# Substitutions in a minibinder against a ParE-like toxin

The target is a bacterial ParE-like toxin domain-containing protein.

Target sequence: MKHLTLPRFWQCYHQLPKEIQALADKNYELLKVDPYHPSLHFKKVGRRKQLQSVRVGDSYRALGVEKSEGIVWFWIGTHGDYDAILAQK

Starting binder sequence: SLDETTYDFLVFVVDSNGKQAIRDAELIRKKDGSPSLIITDKDGNEIKATPDKKIKSDSEHNFYFEDEKGNILEVLILDPDDAVQALQRYFSQ

Backbone model:
């Protein structure tokens, strides 16, 4: 499984506290070698289940989209912003 | 198809106030090649948006649209890849 990142992801990443940036880096490496590690909570989300989610500590989340070339990570931010972004009926 | 083709897909939208959302969207390509984007919000309301080429994209995946109220929307096409390619072709003209 390949993992790719968009410039928007890095724009979000650089707004994070430095300790969260470091944890995101660690979780990205873990995702590549052990994607089912329980600390990641790597799962499908969204109404069509084509989005991917991982936890970055207790209070942060990252979002990706499944494409033919792999999972493309486009966003990272607070759990509250994540809930607001994903709010659907 | 060169006829009006509808794709159901997801977009990540950043509005002019910085509000971020993931929404269902349709991309409709008219016979003249111009794209029209219809974004459905969480309540089922449709927002029609048309291209804005005045703002330079800094990525192959983000595009700028203007809704009917004149708000500028930054739109990342999350899926599918051929919708991204169609928009890239239009914005490069």
């Amino acid at each position: 499984m390949k993992h790719l990142t968009l410039p928007r992801f890095w724009q979000c990443y650089h707004q994070l506290p430095k300790e969260i940036q470091a944890l995101a880096d660690k979780n990205y490496e873990l995702l590549k070698v052990d994607p089912y590690h329980p600390s990641l909570h790597f799962k499908k989300v969204g109404r069509r289940k084509q989005l991917q989610s991982v936890r970055v500590g207790d209070s942060y989340r990252a979002l990706g989209v499944e494409k033919s070339e792999g999972i493309v990570w486009f966003w990272i931010g607070t759990h509250g912003d994540y809930d607001a972004i994903l709010a659907q009926k | 198809s060169l006829d009006e083709t509808t794709y159901d897909f997801l977009v990540f939208v950043v509005d002019s106030n910085g509000k971020q959302a993931i929404r269902d969207a349709e991309l409709i390509r008219k016979k003249d090649g111009s794209p029209s984007l219809i974004i459905t919000d969480k309540d089922g309301n449709e927002i029609k948006a048309t291209p804005d080429k005045k703002i330079k994209s800094d990525s192959e995946h983000n595009f700028y649209f203007e809704d009917e109220k004149g708000n500028i929307l930054e739109v990342l096409i999350l899926d599918p890849d051929d919708a991204v390619q169609a928009l890239q072709r239009y914005f490069s003209q």

All structures and binding effects described here are computed predictions, and none has been measured in an experiment.

1. With the substitution K to E at position 42, the complex is predicted to hold about as well as before. In this binder loop, K42 only grazes the target's Q88 and K89, while E42 forms a backbone-to-backbone hydrogen bond with K89. Such a bond needs no particular side chain, which may be why reversing the charge matters so little. The starting design remains the parent sequence, the best so far and the basis of the next variant.

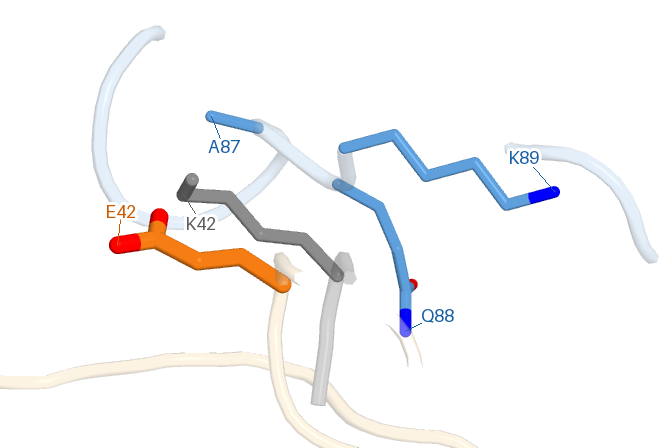
K to E at binder position 42, with the old side chain in gray, the new one in orange, and target residues A87, Q88 and K89 in blue. The close-ups each come from a single predicted structure, whose polar contacts are dashed; the text counts only contacts that most of the models share.

2. L to T at position 10 is predicted to be roughly binding-neutral. L10, on the binder's first strand, rests against the target's L51. The smaller, polar threonine gives up that contact and hydrogen bonds to target R48. Elsewhere, binder H61 meets target V72, and the backbone of binder I77 bonds to target K67. These gains seem only to offset the lost hydrophobic contact, and the parent sequence keeps L10.

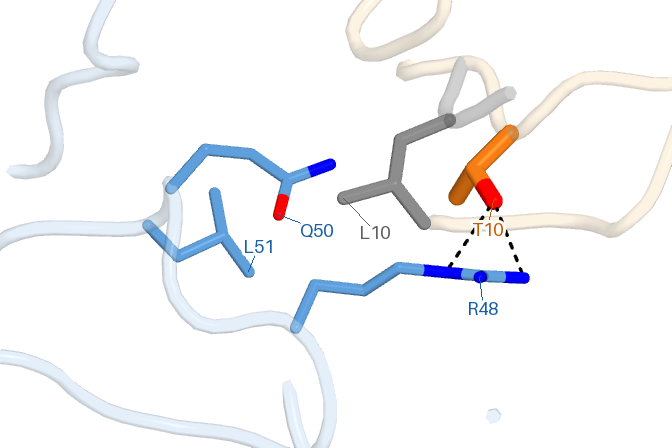
L to T at binder position 10, with target residues R48, Q50 and L51.

3. Here's what L to E at position 10 does to this binder: it raises predicted affinity. In place of leucine's contact with target L51, glutamate forms a salt bridge with the target's R47, lies against R48, and hydrogen bonds to Q50 and Q88. An acid plausibly suits this basic, polar patch better than a hydrocarbon does. Hydrogen bonds also appear from binder R23 to the target's Q88 backbone, from binder H61 to target E69, and from the binder's I77 backbone to target K67. Although the binder's F12, I22 and D81 lose their respective interactions with the target's R8, L51 and K67, this variant becomes the parent sequence.

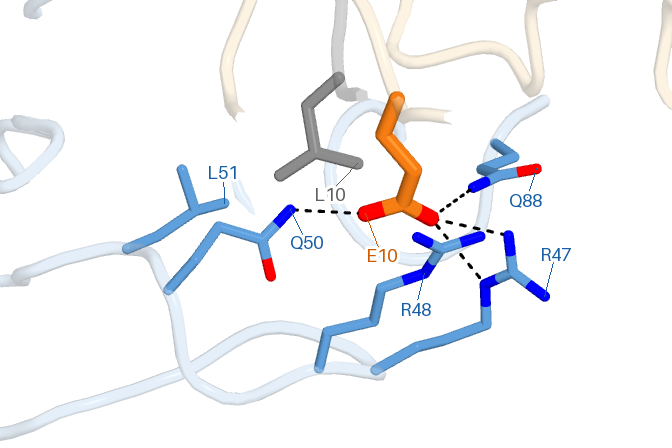
L to E at binder position 10, with target residues R47, R48, Q50, L51 and Q88.

4. Owing to the substitution Q to Y at position 20, the modelled complex weakens. Q20, on the binder's second strand, hydrogen bonds to target W75. Tyrosine instead bonds to the target's R8 and lays its ring against R8, C12, W75 and I85, while binder R23 loses its bond to the target's Q88 backbone. The added packing apparently cannot repay the original hydrogen bonds, so Q20 stays.

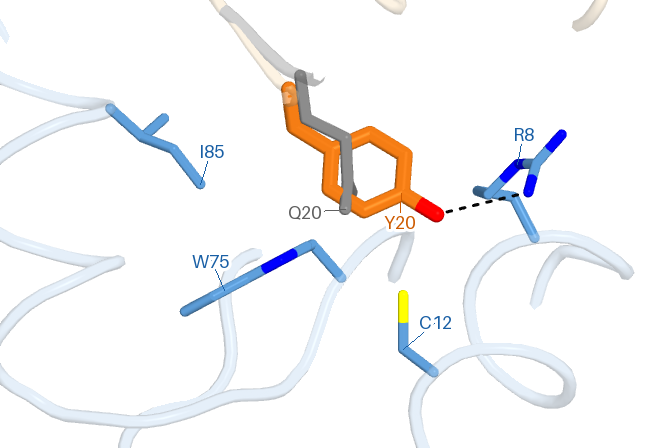
Q to Y at binder position 20, with target residues R8, C12, W75 and I85.

5. E to D at position 10 is a predicted loss for binding. Aspartate keeps the charge, forming salt bridges with the target's R47 and R48 and a hydrogen bond with Q50. It is one methylene shorter, however, and no longer bonds to target Q88, whose backbone also loses its link to binder R23. This suggests that reach matters here as well as charge, and E10 is retained.

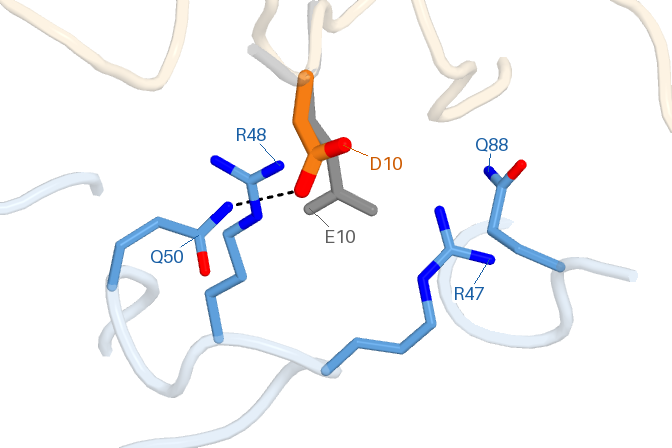
E to D at binder position 10, with target residues R47, R48, Q50 and Q88.

6. Changing N to V at position 62 raises the binder's computed affinity. N62 sits in a loop and has no lasting contact with the target, whereas valine brushes target L6. Meanwhile, binder H61 leaves target L6 and settles against target K67, binder D79 leans on target R48, and binder D58 parts from target P7. Valine's own contact is light, so the benefit may come partly from these surrounding shifts. V62 joins E10 in the parent sequence.

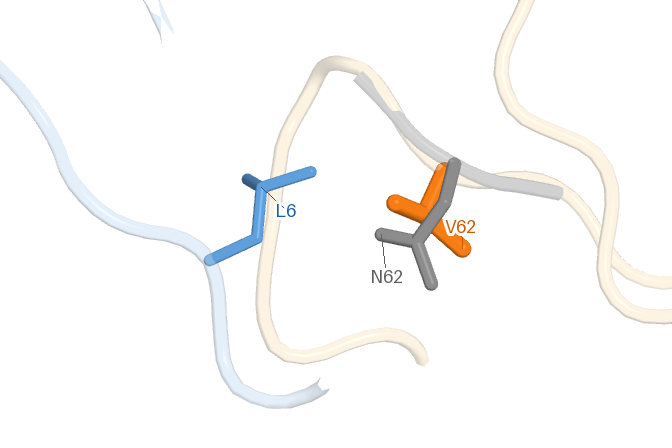
N to V at binder position 62, with target residue L6.

7. After the substitution D to T at position 79, the complex is expected to remain about as stable as before. The binder's loop residue D79 lies along target R48 and forms a salt bridge with it, while threonine rests against target Q50 instead. That salt bridge appears dispensable, perhaps because water competes well for charged groups on a loop. With no clear gain, D79 stays.

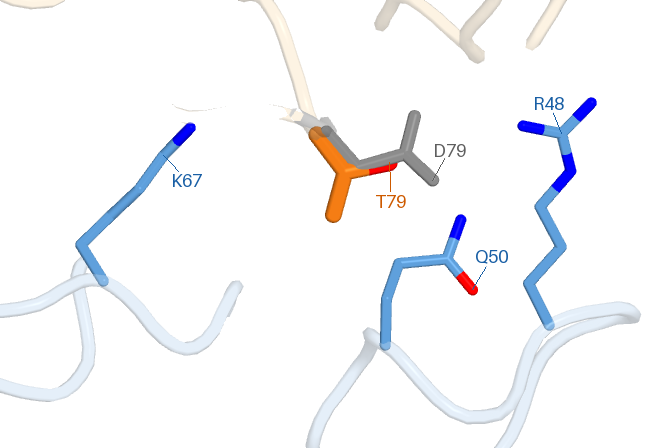
D to T at binder position 79, with target residues R48, Q50 and K67.

8. V to Y at position 62 is a loss for predicted binding. Where valine only skims target L6, tyrosine spreads over the target's L6, P7 and R8. Binder H61 regains contact with target L6, and binder D79 stops leaning on target R48, undoing some of the shifts that came with valine. The bulky ring may seat the loop less favorably despite touching more of the target. The parent sequence keeps V62.

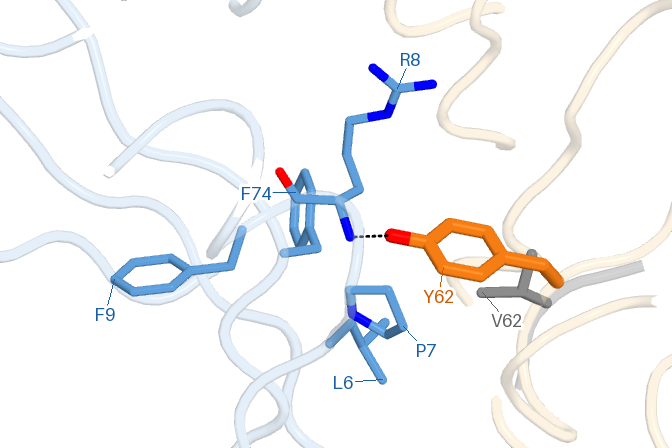
V to Y at binder position 62, with target residues L6, P7, R8, F9 and F74.

9. Here's what D to A at position 79 does: it leaves predicted affinity essentially unchanged. Alanine loses aspartate's packing and salt bridge with target R48, but its backbone hydrogen bonds to target K67. Binder D24 now pairs with that arginine, which may compensate. As the threonine variant also suggests, this position does not seem to need an acid. The substitution is not carried forward.

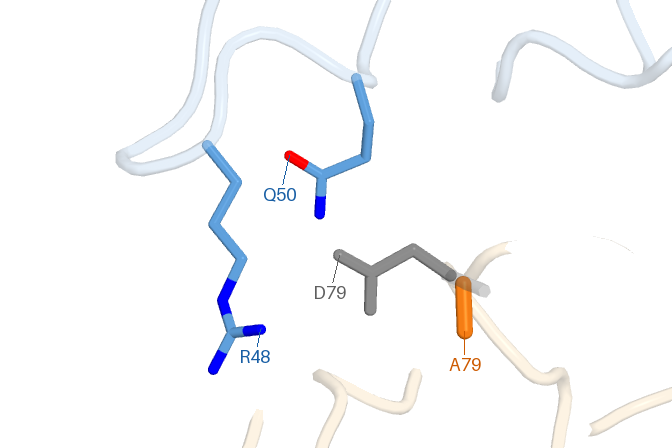
D to A at binder position 79, with target residues R48 and Q50.

10. With D to E at position 81, the modelled complex holds together much as it did. In the parent sequence, D81 on the binder's first helix makes only glancing contact with the target's K67 and S68. Glutamate does the same, so its extra length brings no new interaction. D81 remains in place.

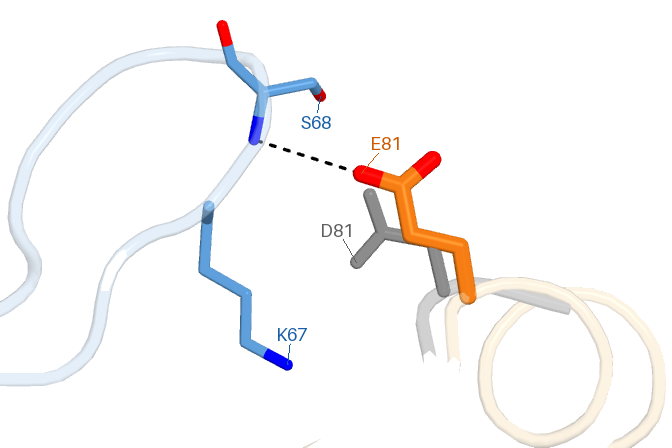
D to E at binder position 81, with target residues K67 and S68.

11. E to R at position 74 is computed to be a loss for binding. E74, on the binder's sixth strand, forms a salt bridge with target R8. Arginine still lies against R8 but puts positive charge beside positive charge, the likely cause of the decline. Binder Q20 gains a hydrogen bond to target R8 and binder D58 meets target P7, yet these do not rescue the variant. E74 is kept.

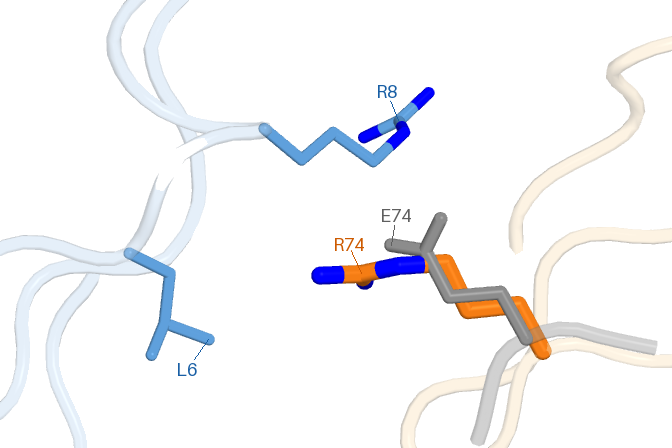
E to R at binder position 74, with target residues L6 and R8.

12. Changing K to S at position 42 keeps the expected affinity about level. The binder's lysine just reaches target K89, and serine makes similarly faint contact with the target's Q88 and K89. Basic, acidic and small polar side chains have now fared alike here, suggesting that this loop position contributes little. The parent sequence retains K42.

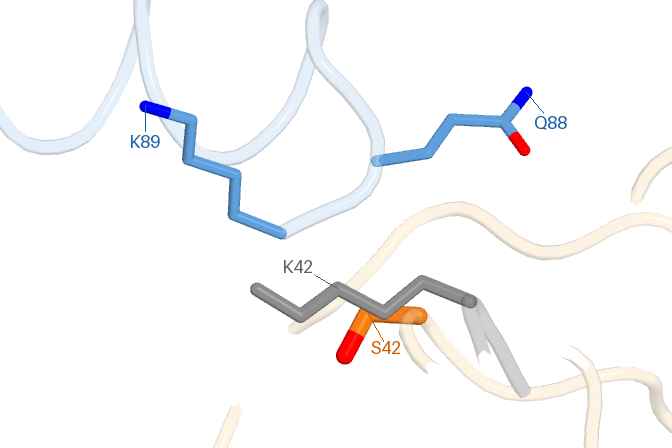
K to S at binder position 42, with target residues Q88 and K89.

13. Following the substitution F to Y at position 12, the predicted complex is about as strong as before. F12, on the binder's first strand, nestles against the target's aromatic F74 and W75. Tyrosine keeps the contact with target F74 but trades W75 for R8. The ring common to both side chains probably does the useful work, with no net benefit from the hydroxyl. F12 stays.

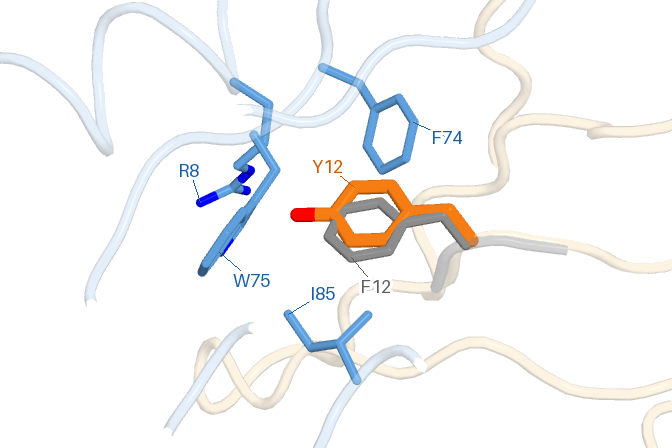
F to Y at binder position 12, with target residues R8, F74, W75 and I85.

14. V to E at position 84 is a predicted gain for binding. V84, on the binder's first helix, scarcely reaches target K67 and offers nothing to its charge. The longer, acidic glutamate forms a salt bridge with it, the likely source of the gain. Glutamate at binder position 81, about a helical turn away, made no such bridge, so placement appears to matter. E84 enters the parent sequence.

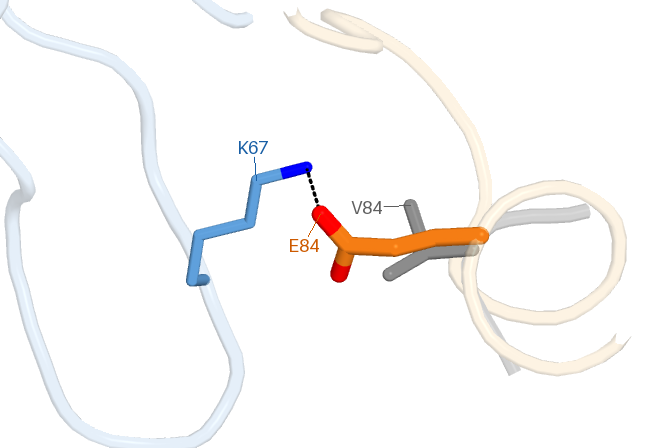
V to E at binder position 84, with target residue K67.

15. Here's what E to I at position 74 does to this binder: it lowers modelled affinity. Isoleucine only brushes target R8, and the salt bridge is gone. Binder Q20 switches its hydrogen bond from target W75 to R8, and binder V62 loses contact with target L6. Since both a neutral and a positive replacement do worse, the missing salt bridge is a better shared explanation than repulsion alone. E74 is again retained.

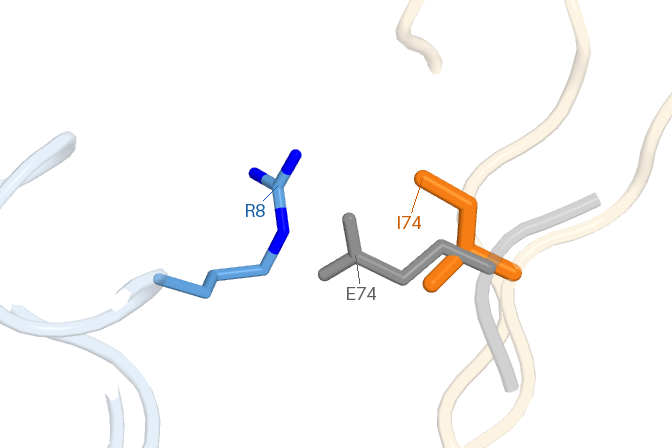
E to I at binder position 74, with target residue R8.

16. With E to N at position 60, the computed complex stays about as firm as before. The binder's loop residue E60 sits near the like-charged target E69, whereas neutral asparagine touches it only lightly. Removing a repulsion might be expected to help, and the contacts do not explain why it makes no clear difference. The parent sequence keeps E60.

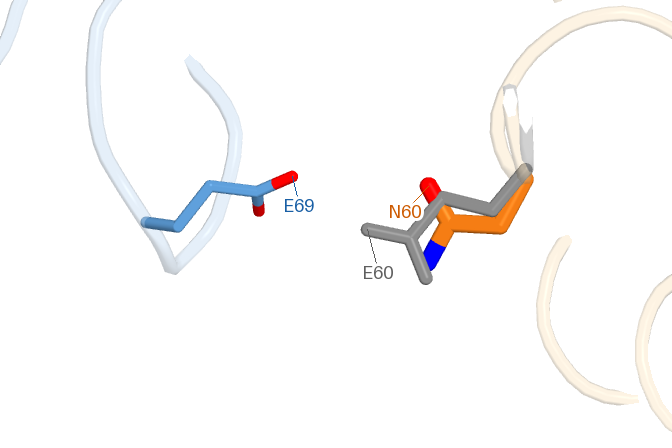
E to N at binder position 60, with target residue E69.

The best design overall combines L to E at position 10, N to V at position 62 and V to E at position 84. It is predicted to bind far better than the starting design, and its interface is modelled with confidence.

Final binder sequence: SLDETTYDFEVFVVDSNGKQAIRDAELIRKKDGSPSLIITDKDGNEIKATPDKKIKSDSEHVFYFEDEKGNILEVLILDPDDAEQALQRYFSQ

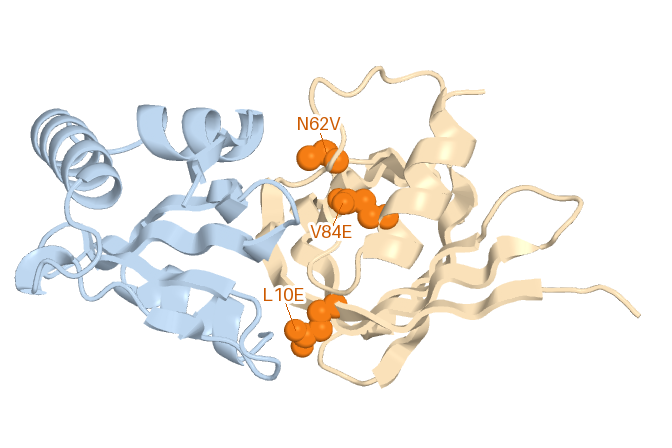
The whole final complex, with the target in pale blue, the binder in pale orange, and the side chains that differ from the start as orange spheres.

For this target, the predictions favor well-placed acids around a hydrophobic center. The binder's E10, E74 and E84 pair with the target's R47, R8 and K67, respectively, and E10 is long enough to reach the target's Q50 and Q88 as well. At binder position 12, either F or Y serves against target F74. The binder's nonpolar I22, L76 and L78 together cover the target's L6, L51, V65, F74 and I85, although no variant tests them. The predictions also favor a compact valine at binder position 62, beside target L6, and glutamine at position 20, hydrogen bonded to target W75.

Binder positions 42, 60, 79 and 81 tolerate the substitutions tried but gain nothing clear from them. The predictions argue against shortening the acid at position 10, replacing the acid at position 74 with a neutral or positive side chain, and placing a bulky tyrosine at position 20 or 62, even though it touches more of the target.